# Shaping a minibinder for a SUF system protein

The target is an FeS assembly SUF system protein from Ignavibacteriota.

Target sequence: MRINYKQQQLIDDLFDHIKKKYPEIILKNLDVSPDDPEHIWINVIADMDEDKEIEMMEYSAELEADLLLDYGYRISIMPENPNAVYC

Starting binder: NREKERIVEEFLERFRREMDEEAPDLDERMRESLIALFRRMVRRALERDDGDVEEFRRKLEAILELALDKMRSWLRRDRERLRRERRRRQ

Modelled complex:
Amino acid sequence: MRINYKQQQLIDDLFDHIKKKYPEIILKNLDVSPDDPEHIWINVIADMDEDKEIEMMEYSAELEADLLLDYGYRISIMPENPNAVYC
Amino acid sequence: NREKERIVEEFLERFRREMDEEAPDLDERMRESLIALFRRMVRRALERDDGDVEEFRRKLEAILELALDKMRSWLRRDRERLRRERRRRQ
Repeated sequence: MRINYKQQQLIDDLFDHIKKKYPEIILKNLDVSPDDPEHIWINVIADMDEDKEIEMMEYSAELEADLLLDYGYRISIMPENPNAVYC
Repeated sequence: NREKERIVEEFLERFRREMDEEAPDLDERMRESLIALFRRMVRRALERDDGDVEEFRRKLEAILELALDKMRSWLRRDRERLRRERRRRQ
């Protein structure tokens, strides 16, 4: 996975913006979409109920659209349930 | 711009259709939430748009792909969570 300096700046800014409103999220890692190698995922651990997770995703989606429209980069917050079990 | 508004509605219907094809048994609450998520993205694009119609369509195509990829990932993780919860309740 190759991330240029500008992409890293935008990734950090997006995560920090979401973290400010949802302080319980924890950065897990960065990944790429299996369907689109240019789509960067910011995987976050989100110990929150379903309603709050949905709210956070809707809020983030608006910011993600702004990043795409302003810079042409596809960068997304991707929550992971901390209770997920390896199957 | 009425043409761009029609295009937004076209993409909303397209998102619904693709979501229903990929996740036909999706919980109605989650379905409505994903539609609302995509609607926010395309409404944001319309608010900010200053280009011609073809440029606007290209932007909406990009947003659709972003939203569909996000949906697919979220659904995979949600289904893993639901399977675990059912095991615990038995």

All structures and binding outcomes here come from computation, not measurement.

## The acidic helix and its neighbors

The starting binder is the first working design. The first variant changes R to F at position 40, R to Q at position 44 and W to F at position 74. The arginines form salt bridges with target E62 and D66, respectively, and the tryptophan lies against target E53, I54 and M57. The variant is predicted to bind far more weakly. Binder F40 loses steady contact, Q44 hydrogen-bonds to target D66, and F74 meets target M57, P79 and Y86. Losing two positive charges beside an acidic helix probably contributes.

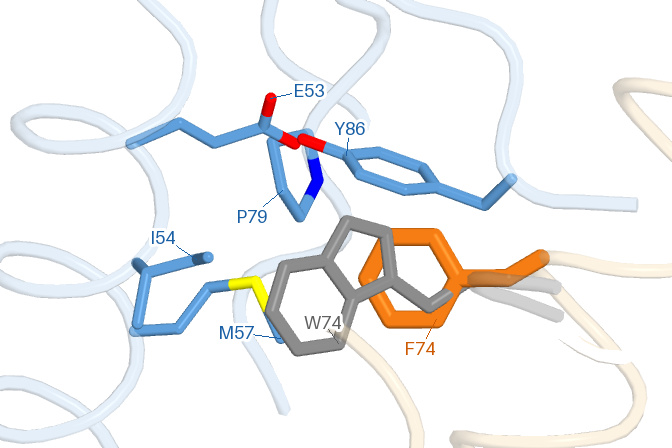
W to F at position 74 near target E53, M57 and Y86, with the old side chain gray, the new one orange and target residues blue. Throughout, dashed lines are the polar contacts of just the one model drawn; the text goes by what most predictions agree on, which may be fewer bonds.

Next come R to D at position 44 and K to F at position 70, replacing the salt-bridge partners of target D66 and E64. The pair is predicted to impair binding severely. The phenylalanine keeps only the lysine's contact with target M57, while the aspartate sits near target D66, where like charges likely repel.

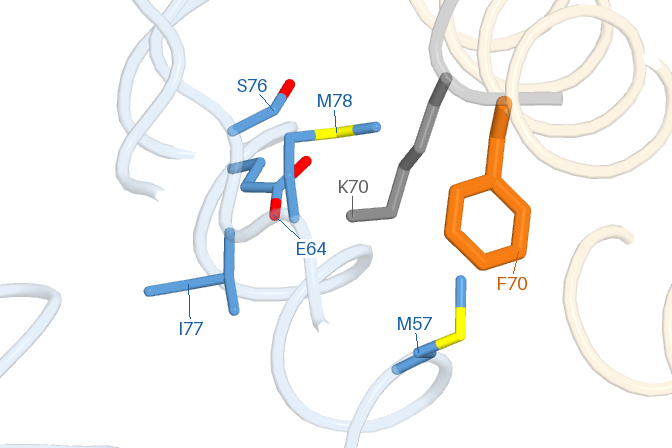
K to F at position 70, with target M57, E64 and I77.

Another variant combines R to Y at position 44, opposite target D66, with R to L at position 77, where arginine hydrogen-bonds to target N43 and the backbone of M78 and P79. It is predicted to bind much more weakly. Tyrosine hydrogen-bonds to target D66, and leucine only grazes target P79. A neutral hydrogen bond may be a poor substitute for the salt bridge, though either replacement could be responsible.

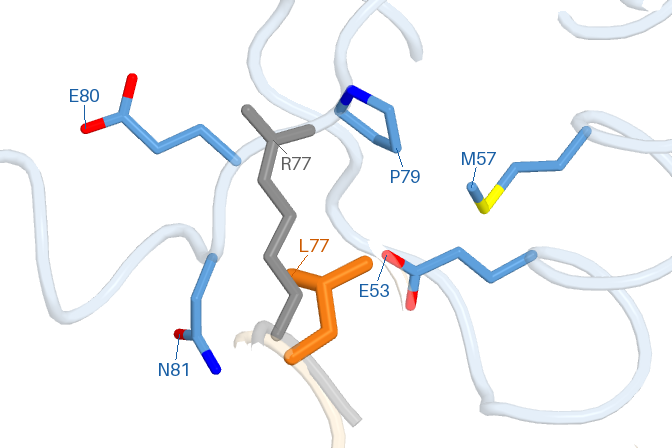
R to L at position 77 near target P79 and N81, with the old binder overlaid on the new pose.

S to H at position 33, R to M at position 44 and L to Q at position 66 arrive together. Serine touches target I54, arginine pairs with target D66, and leucine nestles among target H39, E64, L68 and R74. Predicted binding is far weaker. Histidine adds a hydrogen bond to target E58, but methionine cannot form the salt bridge and glutamine only skims the leucine's neighbors. Those losses seem to outweigh the gain.

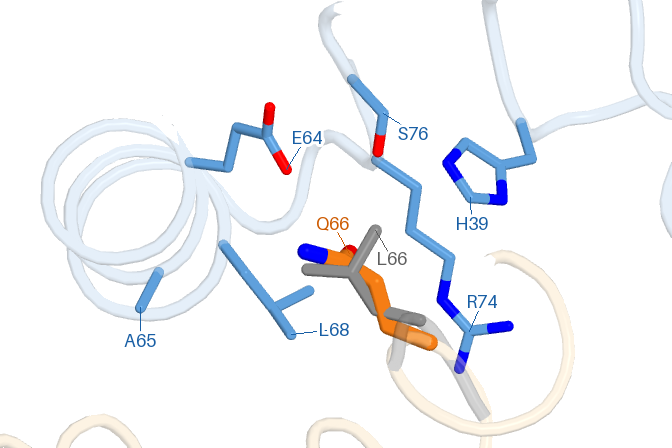
L to Q at position 66, among target H39, E64, L68 and R74.

The next replacements are R to Y at position 48, which bridges to target D66 and D70, and R to M at position 77, which bonds to target N43, M78 and P79. They are predicted to impair binding. The binder shifts, and both new side chains make only faint contact, suggesting that little compensates for the lost polar interactions.

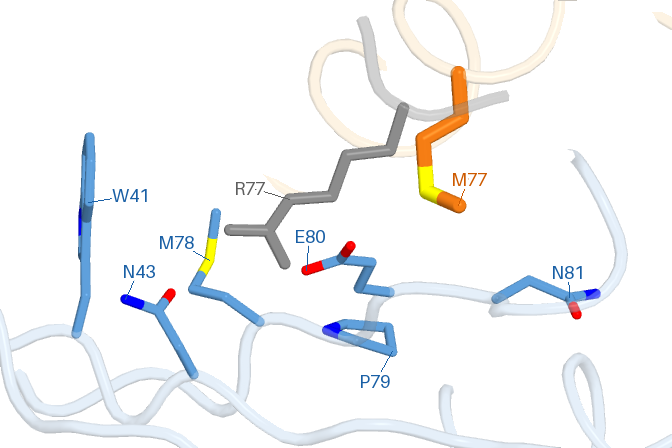
R to M at position 77, with target N43, M78 and P79.

## The strand edge and M57

K to L at position 70 and R to Q at position 77 replace two residues that hydrogen-bond to the backbone of the target strand from I77 to P79. The lysine also pairs with target E64. This variant is predicted to bind far more weakly. Leucine rests on target M57, and glutamine bonds to target E53 and the P79 backbone. The pose shifts and binder L37 leaves target M57, so the cost may involve the overall fit.

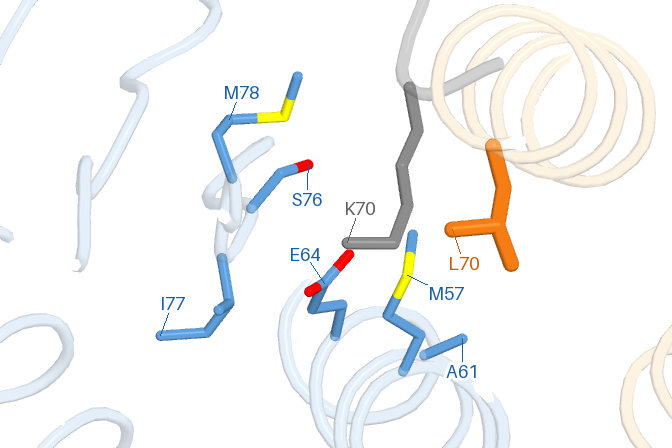
K to L at position 70, with target M57, E64 and I77.

K to L at position 70 returns alongside R to I at position 29 and R to K at position 84. The first arginine pairs with target D51, and the second brushes target V85. The combination is predicted to impair binding greatly. Isoleucine has no lasting contact, leucine meets target M57, and the new lysine bonds to the backbone of target N83. Two lost salt bridges and another shift in pose are plausible causes.

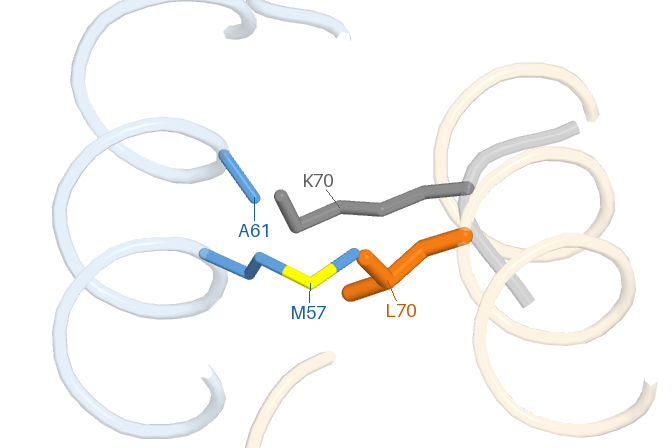
K to L at position 70 near target M57 and A61, with the old binder overlaid on the new pose.

A further variant makes R to N at position 44, K to I at position 59 and W to D at position 74. The old residues contact target E62 and D66, L69, and the E53, I54 and M57 patch, respectively. It is predicted to bind much more weakly. Asparagine hydrogen-bonds to target D66, while the other two hardly reach the target. A small, charged aspartate probably cannot cover the nonpolar surface that tryptophan does.

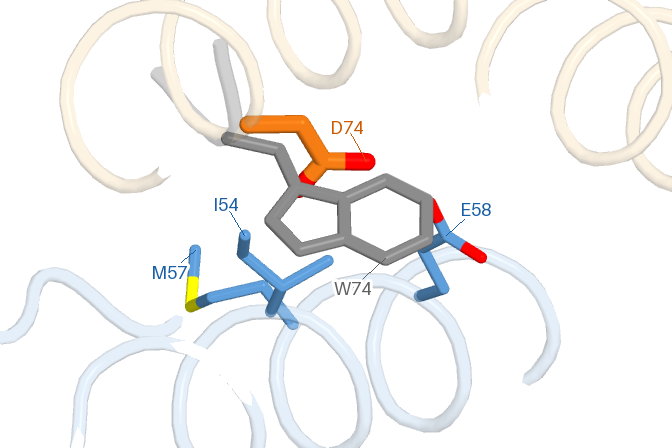
W to D at position 74 near target I54, M57 and E58, with the old binder overlaid on the new pose.

## Around target D70 and the H39 loop

R to N at position 48 replaces the partner of target D66 and D70, while R to D at position 83 alters a residue with no stable contact. Predicted binding weakens sharply. Neither new residue engages the target. Asparagine is short and neutral, making the lost salt bridges the likelier explanation.

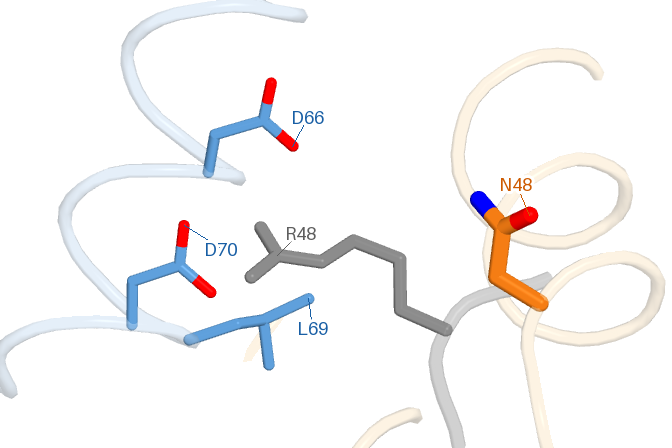
R to N at position 48, with target D66, L69 and D70.

That same charged site is changed by R to Y at position 48, now with A to K at position 62 and R to W at position 87. The alanine grazes target L68, and binder R87 has no regular partner. The variant is predicted to bind far more weakly. No reliable arrangement of the complex emerges, so contacts cannot explain the result.

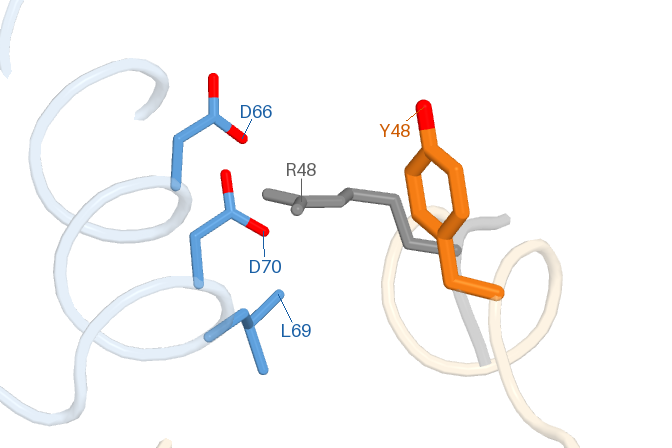
R to Y at position 48, with target D66, L69 and D70.

Next are D to M at position 69, R to G at position 72 and E to S at position 80. The aspartate hydrogen-bonds to target S33 and H39 but lies near the like-charged D35; the other two make little or no contact. Predicted binding is essentially unchanged. In a shifted pose, methionine lies against target H39 and M78, while glycine and serine lack steady partners. New packing and reduced repulsion may balance the lost hydrogen bonds.

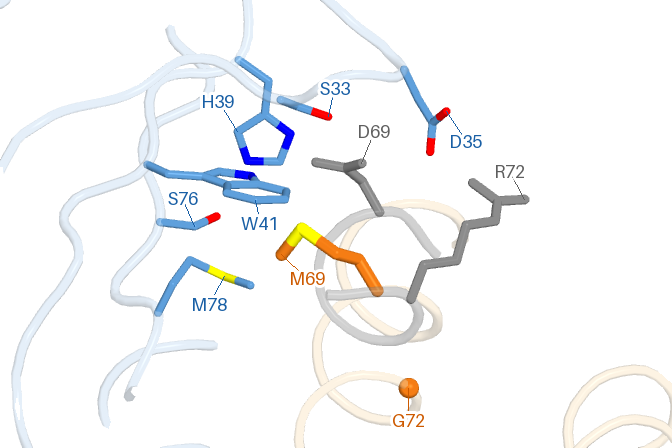
D to M at position 69 and R to G at position 72, with target D35, H39 and M78.

## Across the target's helix and strands

R to K at position 44 keeps a positive charge facing target D66, while L to A at position 66 trims the side chain lodged among target H39, E64, L68 and R74. Together they are predicted to impair binding heavily. Lysine preserves the salt bridge, but alanine loses contact. This points toward the missing leucine, although lysine may also be an imperfect stand-in for arginine.

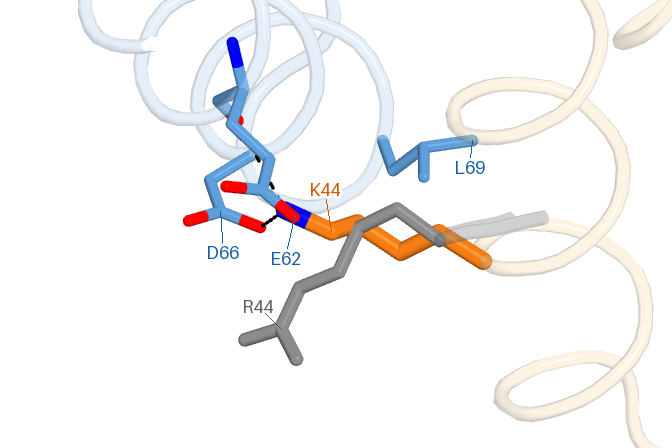
R to K at position 44, with target E62, D66 and L69.

R to F at position 40 and R to H at position 44 replace the partners of target E62 and D66. They come with R to P at position 76, where arginine lightly touches target P34 and W41. This variant is predicted to bind much more weakly. Phenylalanine meets target E58 and histidine hydrogen-bonds to target D66, but both salt bridges disappear. Proline makes no steady contact and may also distort its helix.

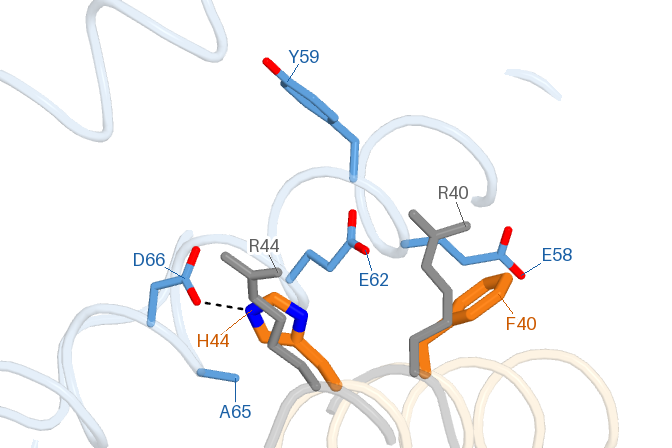
R to H at position 44 and R to F at position 40, with target E58, E62 and D66.

Another variant carries S to Q at position 73, R to K at position 77 and R to E at position 84. The old residues respectively touch target W41, bond to target N43, M78 and P79, and brush target V85. It is predicted to bind about as tightly as the working design. The pose shifts, glutamine meets target M78, and glutamate has no partner. Lysine keeps the bond to target P79 and pairs with target E53, perhaps offsetting the losses.

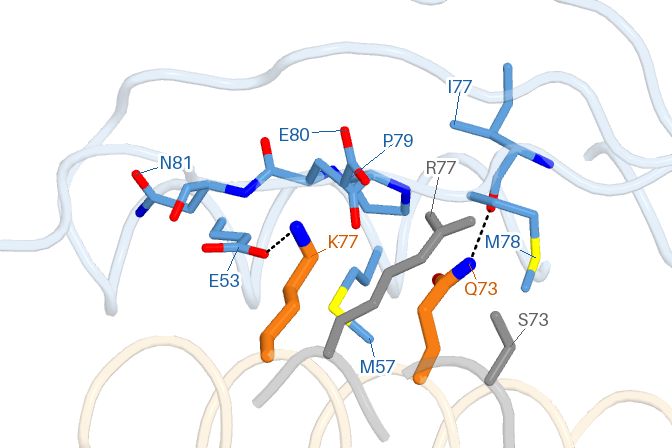
R to K at position 77 and S to Q at position 73, with target E53, M78 and P79.

## The A61 patch and the target's tail

L to V at position 37 now joins K to L at position 70 and R to Q at position 77. The old leucine sits on target M57 and A61, the lysine pairs with target E64, and both lysine and arginine bond to the strand backbone. This combination is predicted to improve binding, and it becomes the working design.

Valine keeps both of the leucine's contacts, while binder L70 and Q77 only skim the strand. Binder A36 now reaches target E58, and binder S73 hydrogen-bonds to target W41. The same replacements at 70 and 77 fare badly without valine, so valine makes the difference in this setting. Its smaller size may let the helices settle more favorably.

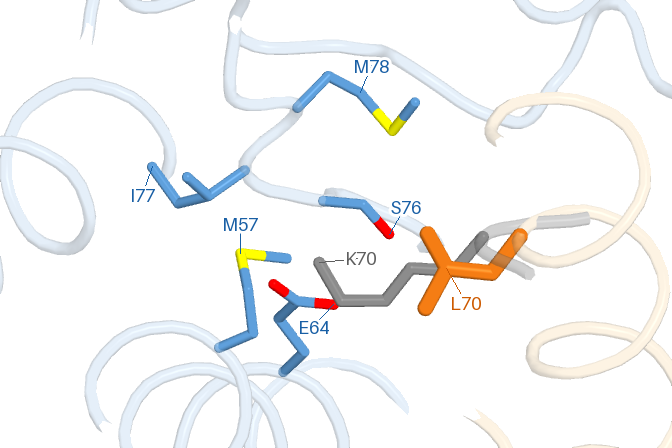
K to L at position 70, with target E64, S76 and M78.

On this new background come M to W at position 41 and R to K at position 48. Methionine covers target A61 and A65, and arginine bridges to target D66 and D70. The variant is predicted to bind far more weakly. Its placement is too uncertain for contacts to be read. Tryptophan might crowd the alanines, or lysine might fail to span both aspartates.

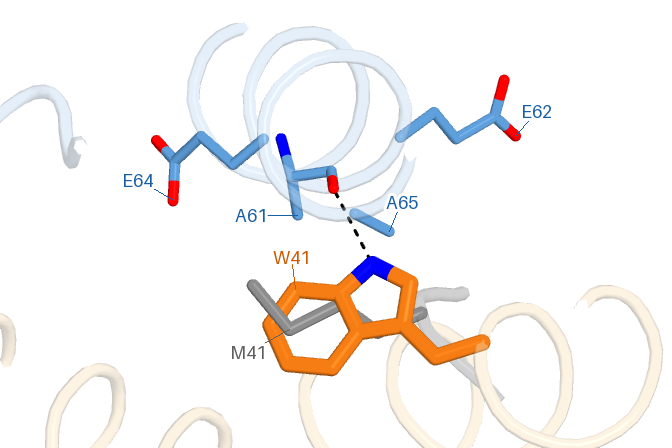
M to W at position 41, with target A61 and A65.

D to P at position 27, in a binder loop, is paired with D to Y at position 78, in the binder's third helix. Neither aspartate has a persistent target contact. The variant is predicted to bind more tightly, and both replacements enter the working design. Proline just brushes target C87 and tyrosine has no steady partner, so contacts do not explain the gain. A stiffer loop or less negative charge near an acidic target could help.

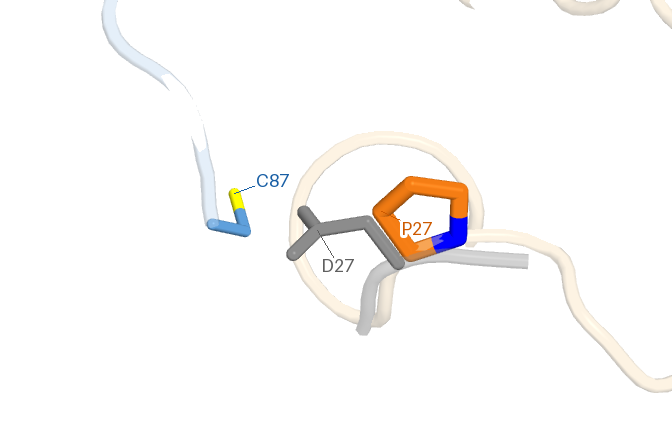
D to P at position 27, with target C87.

The next variant makes V to T at position 37, R to I at position 81 and E to A at position 85. Valine rests on target M57 and A61, arginine leans on target Y86, and glutamate has no stable contact. The replacements are predicted to impair binding severely. Isoleucine still meets target Y86 and alanine stays unengaged, but threonine only grazes target E58 and A61. Although threonine resembles valine in shape, its hydroxyl may suit this nonpolar patch poorly.

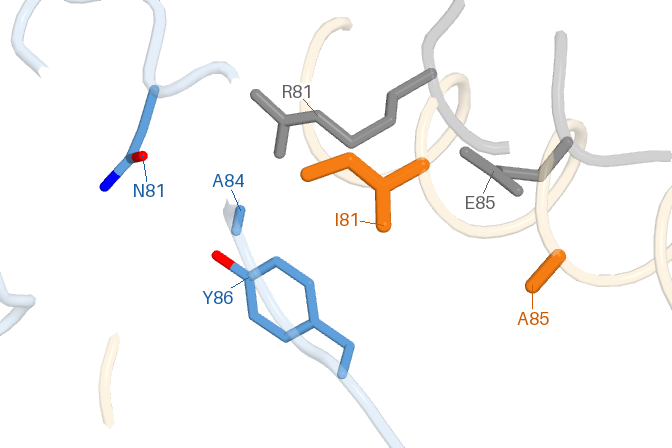
R to I at position 81 and E to A at position 85, with target N81, A84 and Y86.

## The whole interface

The best design carries D to P at position 27, L to V at position 37, K to L at position 70, R to Q at position 77 and D to Y at position 78. It is predicted to bind far more tightly than the starting binder, with a confidently modelled interface.

Final binder: NREKERIVEEFLERFRREMDEEAPDLPERMRESLIAVFRRMVRRALERDDGDVEEFRRKLEAILELALDLMRSWLRQYRERLRRERRRRQ

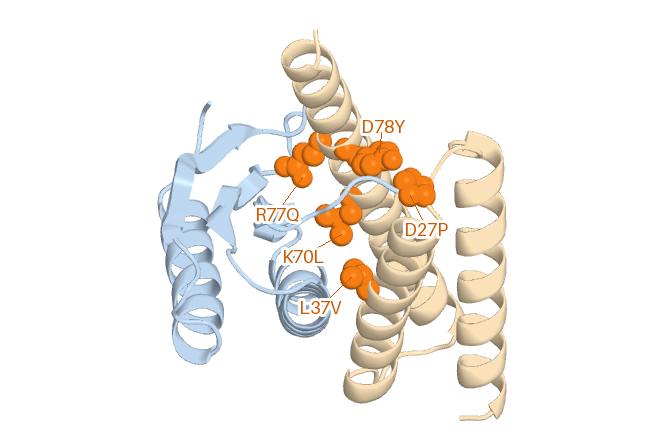
The final complex, with the target pale blue, the binder pale orange and side chains that differ from the start as orange spheres.

The predictions favor arginines at binder positions 40, 44 and 48, facing target E62, D66 and D70. Every variant that disturbs this row is predicted to bind more weakly, although none changes one arginine alone. Beside it, they favor nonpolar side chains of the right size: valine at 37 on target M57 and A61, methionine at 41 over target A61 and A65, leucine at 66 against target H39, L68 and R74, and tryptophan at 74 on target M57 and M78.

Binder positions 69 and 73 appear more tolerant. Leucine at 70 and glutamine at 77 are favored only alongside valine at 37, and proline at 27 and tyrosine at 78 are supported only as a pair. The predictions argue against neutral or acidic residues in the arginine row, a polar residue at 37, extra bulk at 41, and smaller or more polar side chains at 66 and 74.